# Fitting a nanobody to the helical face of a VapC toxin

How do you cover a greasy patch of protein without stranding the polar groups around it? That is the problem posed by our target, a VapC family toxin from a type II toxin-antitoxin system in Nostocales. Its helices display leucine, alanine and phenylalanine beside charged side chains, while neighboring loops expose backbone that needs hydrogen bonds from either water or a partner.

Here is the target: MKRTYIDSCVLIAAARLDNRDQICQEALKILASAERYFISSYYVKFEVLPHAIRNKNNLEAEFYETFFDSVHEWVEPNQQLLECAYNEIIKNNNGLSGIDAIHVAAALIGKADELITAEKKEKPICQVKSIKVITLRK

And here is the starting nanobody: QVQLQESGGGLVQPGGSLRLSCAASGSISRITNSGWYRQAPGKQREPVAISIFPLAEEYAEPVKGRFTISRDNAQNKVYLQMNSLKPEDTAVYYCWLRVAGSGPSSWGQGTQVTVSS

Predicted complex (target, then binder):
Amino acid sequence: MKRTYIDSCVLIAAARLDNRDQICQEALKILASAERYFISSYYVKFEVLPHAIRNKNNLEAEFYETFFDSVHEWVEPNQQLLECAYNEIIKNNNGLSGIDAIHVAAALIGKADELITAEKKEKPICQVKSIKVITLRK
Amino acid sequence: QVQLQESGGGLVQPGGSLRLSCAASGSISRITNSGWYRQAPGKQREPVAISIFPLAEEYAEPVKGRFTISRDNAQNKVYLQMNSLKPEDTAVYYCWLRVAGSGPSSWGQGTQVTVSS
């Protein structure tokens, strides 16, 4: 059983529900993986759900809620998380954004074996060394 | 963990059809995803069909257009309809499912599908 933290861009890619889009297909395979134990944070929900609701994209909103129902462990949104994220920004002097640092920190606090993203390999989040980062982009 | 029982396998000629069934034991809450995997002799278990029910379905390339995943919510069953079967579809087929708040099921014993003249 692999402990997996899913970056919000993976959910957004999967929610397109486009069987001709290879990133969408790969994201769906990850989200339906039989051997993955999902860890998430409320910041992922904050990033994806309000936009879908405000734009009245009901299918997209239902997709995100289905994923959140499948999350087994939630990382608390507290000072410890933000301090961990701050340290990740400092360690990664490559332009790692605040929200990406929060995802890395949540994955670390949740003891994830992997963080899965859909960002290009040259993006700062893919350069993080504190946790195994896997990108769906080739 | 939720216990699963696969059934519906058997010996079938090329071009034939089978419908696999997956029954979950006990009272379970909302199923969020489900799927079918298969394992041929000497190979690793591989995904065949996955579903984030009812929102998305994905199929392995060799089975697209021939296999269909479905479910019966009232009976807590998941199905795999397999049409136009080929010898390379010969394998043990395993179902799995993920229950809200509980995570994925353990692997069952599987059901053997043999496609041979």

I number each chain sequentially, without an antibody numbering scheme. Every structure and binding outcome here is predicted rather than measured.

At the start, the binder's CDR2 loop lies against target Leu28, Ala32 and Phe63. CDR1 meets target Thr66, Asp69 and Ser70, while CDR3 reaches both that region and the target loop around Ala34. Each trial mutates the running best and is judged against it.

## Trial 1: R30L and R98G

I'd call R30L with R98G a heavy loser for predicted binding. Beforehand, binder Arg30 forms a hydrogen bond to target Thr66 and a salt bridge with Asp69. Binder Arg98 hydrogen-bonds to the backbone of target Ser33 and Arg36 and rests against Phe38 and Ser70.

Neither leucine nor glycine can supply those side-chain bonds, and the variant cannot be placed reliably on the target. Lost polar anchoring is a likely cause, though this trial cannot divide the blame. We keep the starting design.

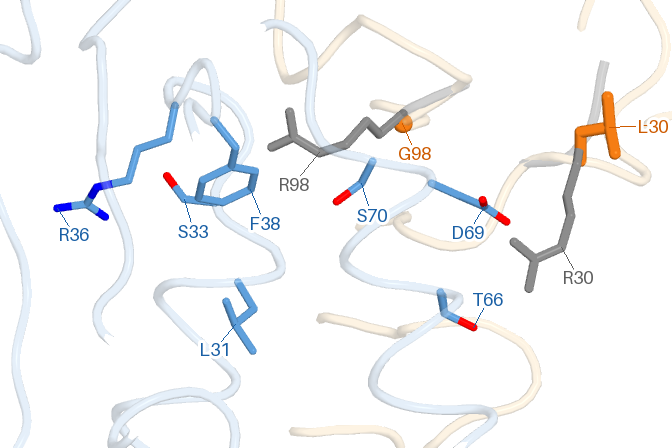
R98G and R30L, with the variant laid onto the earlier pose, showing old side chains in gray, new ones in orange and target residues including Ser33, Arg36, Thr66 and Asp69 in blue. Each close-up shows one of several predicted models, with close polar atoms joined by dashes; only those that persist from model to model count as bonds in the text.

## Trial 2: P54G

The P54G variant is predicted to leave this binder far better able to bind. Yet neither proline nor glycine at this CDR2 position keeps a steady contact with the target. Elsewhere, binder Phe53 gains target Leu31 and binder Arg98 gains target His72, while binder Trp96 loses target Ala32.

Proline restricts the backbone and glycine frees it, so my inference is that the loop settles into a better shape. P54G carries forward.

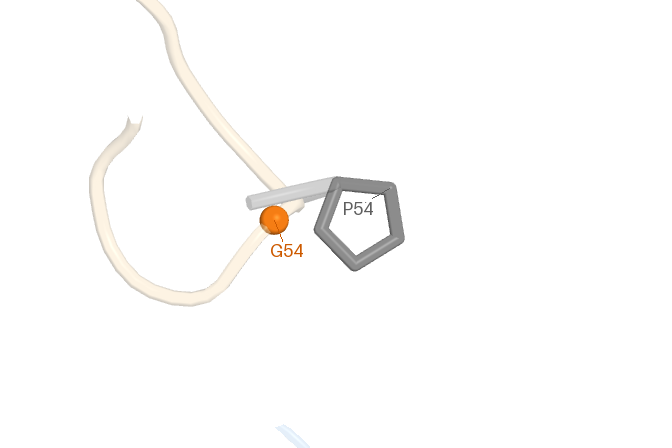
P54G, with no target residue close enough to draw.

## Trial 3: P104E

With P104E, predicted binding improves on the running best. In CDR3, binder Pro104 sits against target Met1, whereas the glutamate only grazes target Tyr37. Binder Arg98 and Ala100 also lose their packing against target His72 and Asp69, respectively. These contacts do not explain the gain, but P104E stays.

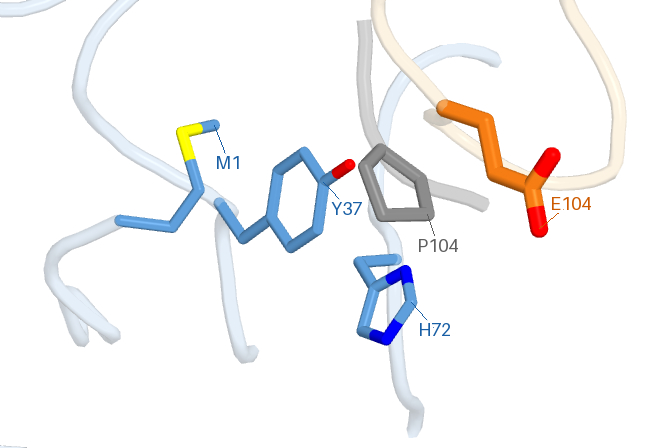
P104E beside target Met1, Tyr37 and His72.

## Trial 4: E58L and S102T

Swapped into the running best, E58L and S102T boost modelled binding. In CDR2, binder Glu58 hardly reaches target Leu28 and Lys29, but leucine nestles against both. In CDR3, threonine keeps the backbone hydrogen bond that binder Ser102 makes to target His72.

Leucine plausibly suits a surface made of another leucine and the hydrocarbon stem of a lysine. Still, the mutations arrive together, so the credit belongs to the pair, and both carry forward.

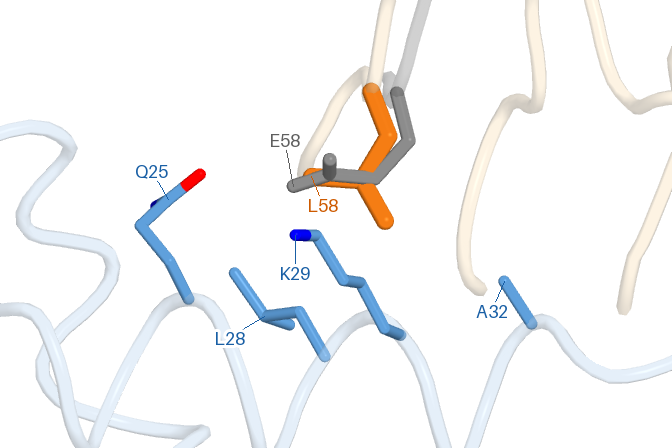
E58L with target Gln25, Leu28, Lys29 and Ala32.

## Trial 5: S105L

S105L in the binder leaves predicted binding about as it is. The CDR3 serine only brushes target Ala34, while leucine lies against target Met1, Ala34 and Tyr37. Binder Thr32 gains packing with target Asp69 and a hydrogen bond to Ser70, and binder Ala56 loses target Leu28. Notice that touching more of the target need not make a better design. We keep serine.

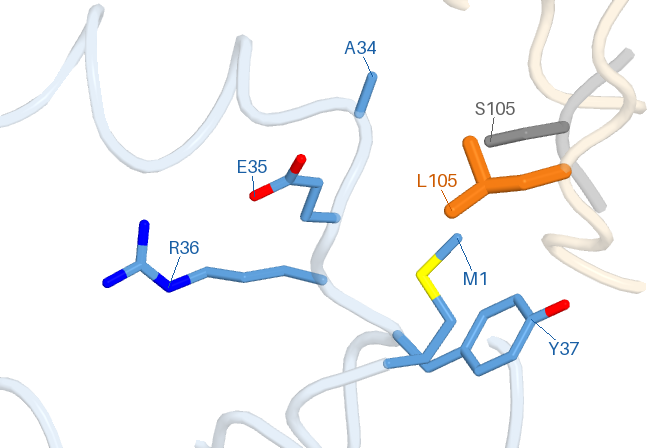
S105L near target Met1, Ala34 and Tyr37.

## Trial 6: T102L

I'd call T102L neutral for predicted binding. This CDR3 position trades its backbone hydrogen bond to target His72 for a glancing touch, while binder Ser105 gains a hydrogen bond to the backbone of target Ala34. Perhaps one bond offsets the other. Threonine stays.

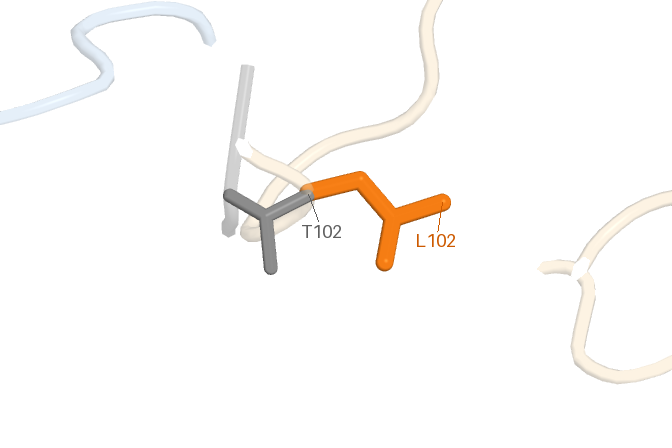
T102L, with no target residue near enough to appear.

## Trial 7: F53L

The F53L variant is expected to leave the nanobody less able to bind. Binder Phe53, in CDR2, fits against target Leu31, Phe63, Thr66 and Phe67. Leucine keeps the last three but loses Leu31.

Both side chains are hydrophobic, so I suspect that size and shape matter here: a broad aromatic ring may meet the target's phenylalanines better than a shorter, branched chain does. We keep phenylalanine.

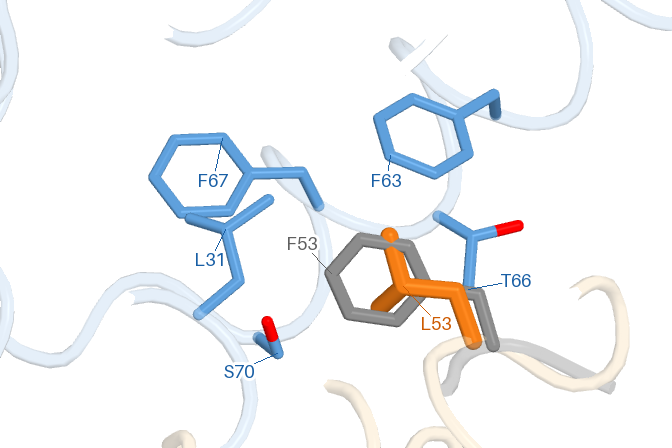
F53L among target Leu31, Phe63, Thr66 and Phe67.

## Trial 8: T32R and L55N

With T32R and L55N, predicted binding deteriorates sharply. In the running best, Thr32 of CDR1 sits against target Thr66 and Ser70, and Leu55 of CDR2 against target Glu62 and Phe63. The variant has no dependable binding arrangement, so there are no new contacts to read.

Arginine may crowd a spot suited to a small residue, and asparagine may be too polar to cover a phenylalanine. Either could be responsible, and both are dropped.

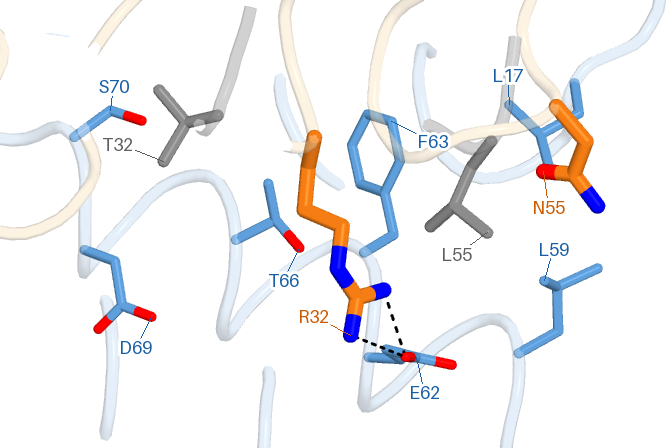
T32R and L55N with target Glu62, Phe63, Thr66 and Ser70.

## Trial 9: R30N and G101R

Introduced together, R30N and G101R do not appreciably alter computed binding. Asparagine at binder position 30 gives up the bonds to target Thr66 and Asp69 and finds no steady partner. In CDR3, Arg101 keeps glycine's backbone-to-backbone hydrogen bond with target Asp69 and adds a salt bridge to it. Binder Thr32 also gains contact with that aspartate, and binder Ser105 bonds to the backbone of target Ala34.

The salt bridge has effectively moved between loops, which may explain the even result. Neither mutation is kept.

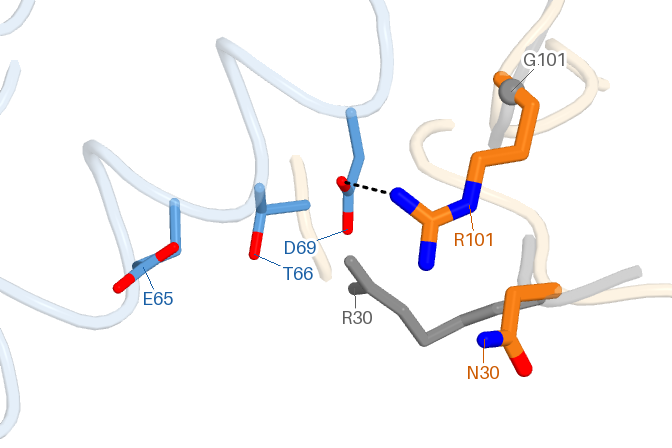
G101R and R30N around target Glu65, Thr66 and Asp69.

## Trial 10: L55F and G101D

L55F and G101D leave modelled binding much as it is. Binder Phe55 retains leucine's contacts with target Glu62 and Phe63 and extends to Leu17 and Leu59. Binder Asp101 preserves the backbone bond with target Asp69 but brings two negative charges close together.

Extra packing could be cancelling repulsion, or each could matter little. The running best stands.

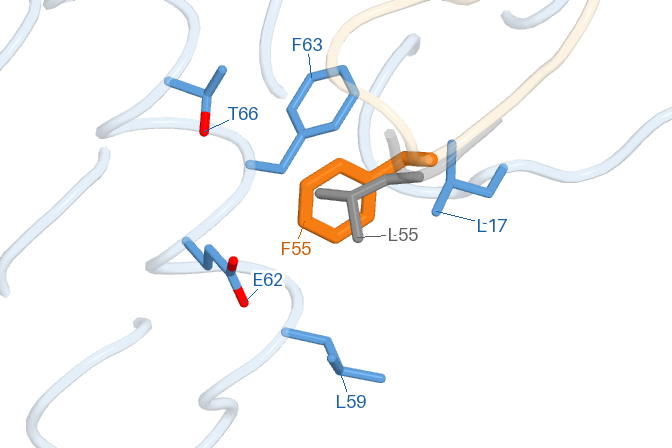
L55F facing target Leu17, Leu59, Glu62 and Phe63.

## Trial 11: I52Q

I'd call I52Q a loser for predicted binding. Binder Ile52, in CDR2, covers target Leu28 and Ala32. Glutamine shifts to Leu31 and Ala32 and hydrogen-bonds to the latter's backbone. Nearby, binder Ala56 loses target Leu28, binder Leu58 loses target Lys29, and binder Arg98 moves a hydrogen bond from the backbone of target Arg36 to that of Leu31.

The new bond probably fails to repay the cost of stripping water from an amide and loosening the hydrophobic packing. We keep isoleucine.

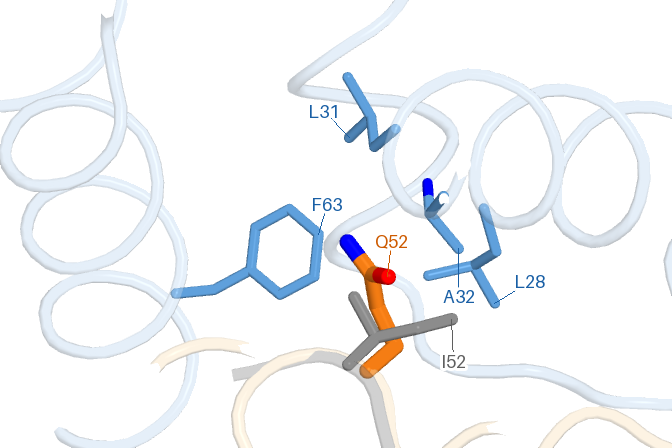
I52Q with target Leu28, Leu31, Ala32 and Phe63.

## Trial 12: A100H and T102H

The variant with A100H and T102H is predicted to be far less able to bind. In CDR3, His100 presses against target Asp69, which alanine only skims. Binder His102 loses threonine's backbone hydrogen bond to target His72 and scarcely reaches that residue. Binder Arg98 gains a bond to the backbone of target Ala34.

T102L loses the same His72 bond without penalty, so these contacts hardly explain so large a drop. Two bulky rings might strain the loop. Neither is kept.

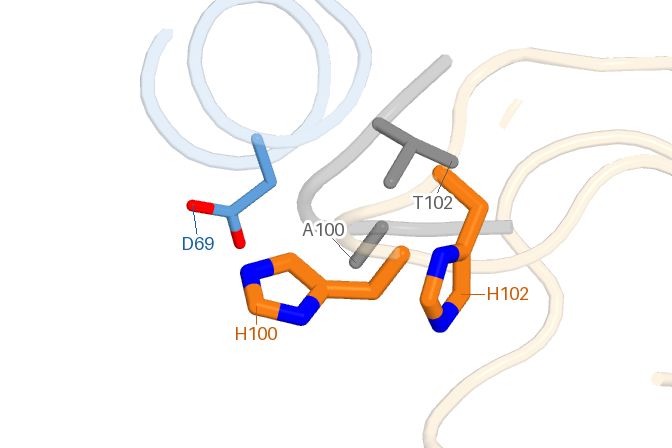
T102H and A100H with target Asp69.

## Trial 13: R30Y

With R30Y, predicted binding persists essentially unchanged. Binder Arg30's salt bridge to target Asp69 and hydrogen bond to Thr66 give way to a tyrosine that leans on Asp69 and hydrogen-bonds to it. Positive charge therefore seems dispensable here, hinting that R98G may be the costlier mutation in trial 1. Arginine stays.

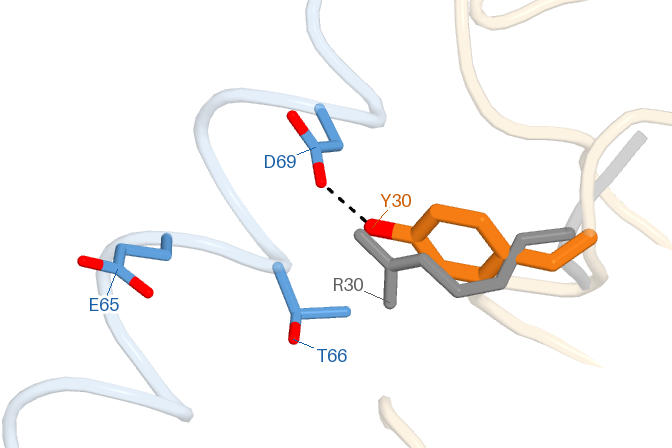
R30Y beside target Glu65, Thr66 and Asp69.

## Trial 14: I52L and F53Y

Swapped into the running best, I52L and F53Y boost predicted binding. Binder Leu52 holds isoleucine's contacts with target Leu28 and Ala32 and adds Leu31. Binder Tyr53 relinquishes that same leucine but stays against target Phe63, Thr66 and Phe67. Binder Arg98 adds a hydrogen bond to the backbone of target Ala34.

The two neighbors may share the hydrophobic patch more comfortably while keeping an aromatic ring, though I cannot credit either alone. Both carry forward.

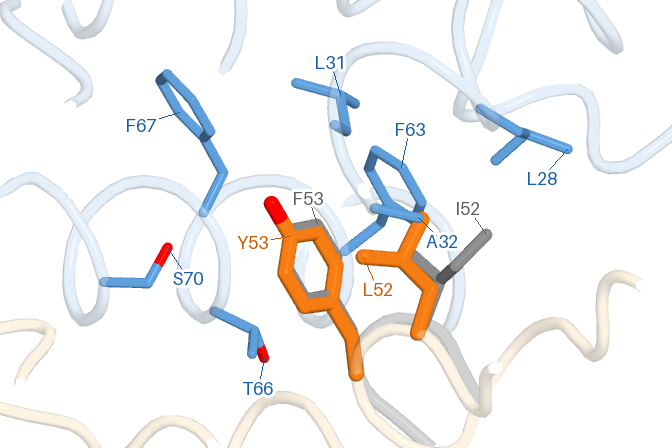
F53Y and I52L against target Leu28, Leu31, Ala32, Phe63, Thr66 and Phe67.

## Trial 15: L58Q and E104P

L58Q and E104P in the binder greatly weaken predicted binding. Glutamine, like leucine, contacts target Leu28, and neither residue at binder position 104 has a steady partner. Binder Arg98 gains a hydrogen bond to target His72 but loses one to the Ala34 backbone, and binder Gly103 loses its backbone bond to target His72.

A polar amide may suit target Leu28 poorly, and restoring proline reverses the favorable mutation of trial 3, so both could contribute. Neither is kept.

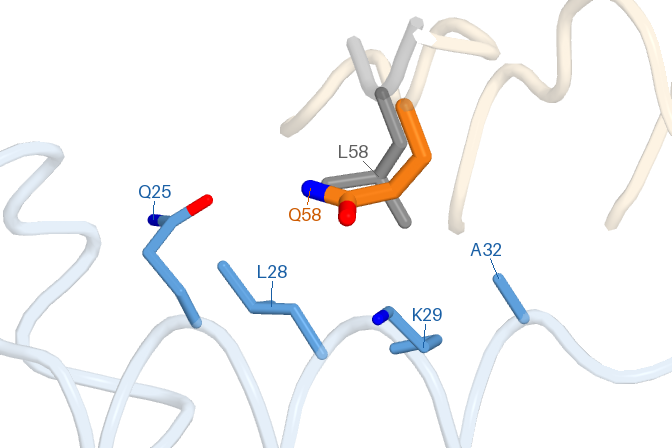
L58Q with target Gln25, Leu28, Lys29 and Ala32.

## P54G, P104E, E58L, S102T, I52L and F53Y together

The overall best is the design from trial 14. It carries these six mutations, has a confidently modelled interface and is predicted to bind far better than the start.

Here is its sequence: QVQLQESGGGLVQPGGSLRLSCAASGSISRITNSGWYRQAPGKQREPVAISLYGLAELYAEPVKGRFTISRDNAQNKVYLQMNSLKPEDTAVYYCWLRVAGTGESSWGQGTQVTVSS

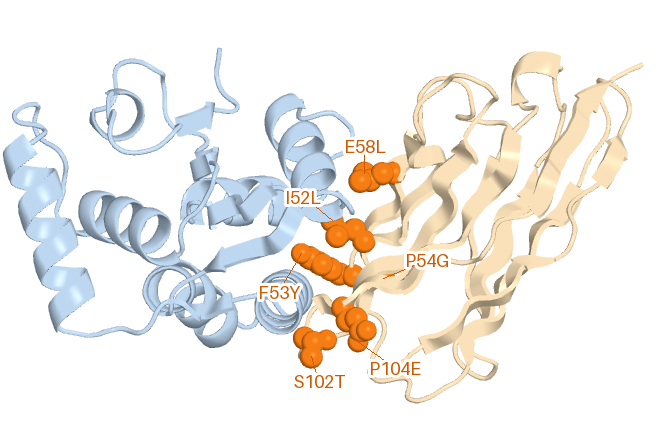
The whole final complex, with the target in pale blue, the binder in pale orange and side chains that differ from the start as orange spheres.

So what does this target want? The predictions favor a largely hydrophobic CDR2 across its helices. That means leucines at binder positions 52 and 58 against target Leu28, an aromatic ring at 53 against target Phe63 and Phe67, and a nonpolar residue at 55. They also favor glycine at binder position 54 and glutamate at 104 over proline, perhaps for the sake of loop shape.

Around that core, the favored design uses binder Arg98 to hold the backbone of target Ser33, Ala34 and Arg36, with binder Tyr37, Trp96 and Trp107 gathered around that alanine. Compact binder Thr32 meets target Thr66 and Ser70, and the backbones of binder Gly101 and Gly103 bond to target Asp69 and His72. Binder positions 30, 101 and 105 show some latitude.

The predictions argue against glutamine at binder position 52 and against removing the ring at 53. With less certainty, because the mutations come in pairs, they also discourage losing Arg98, putting amides at 55 or 58, placing arginine at 32 and fitting histidines at both 100 and 102.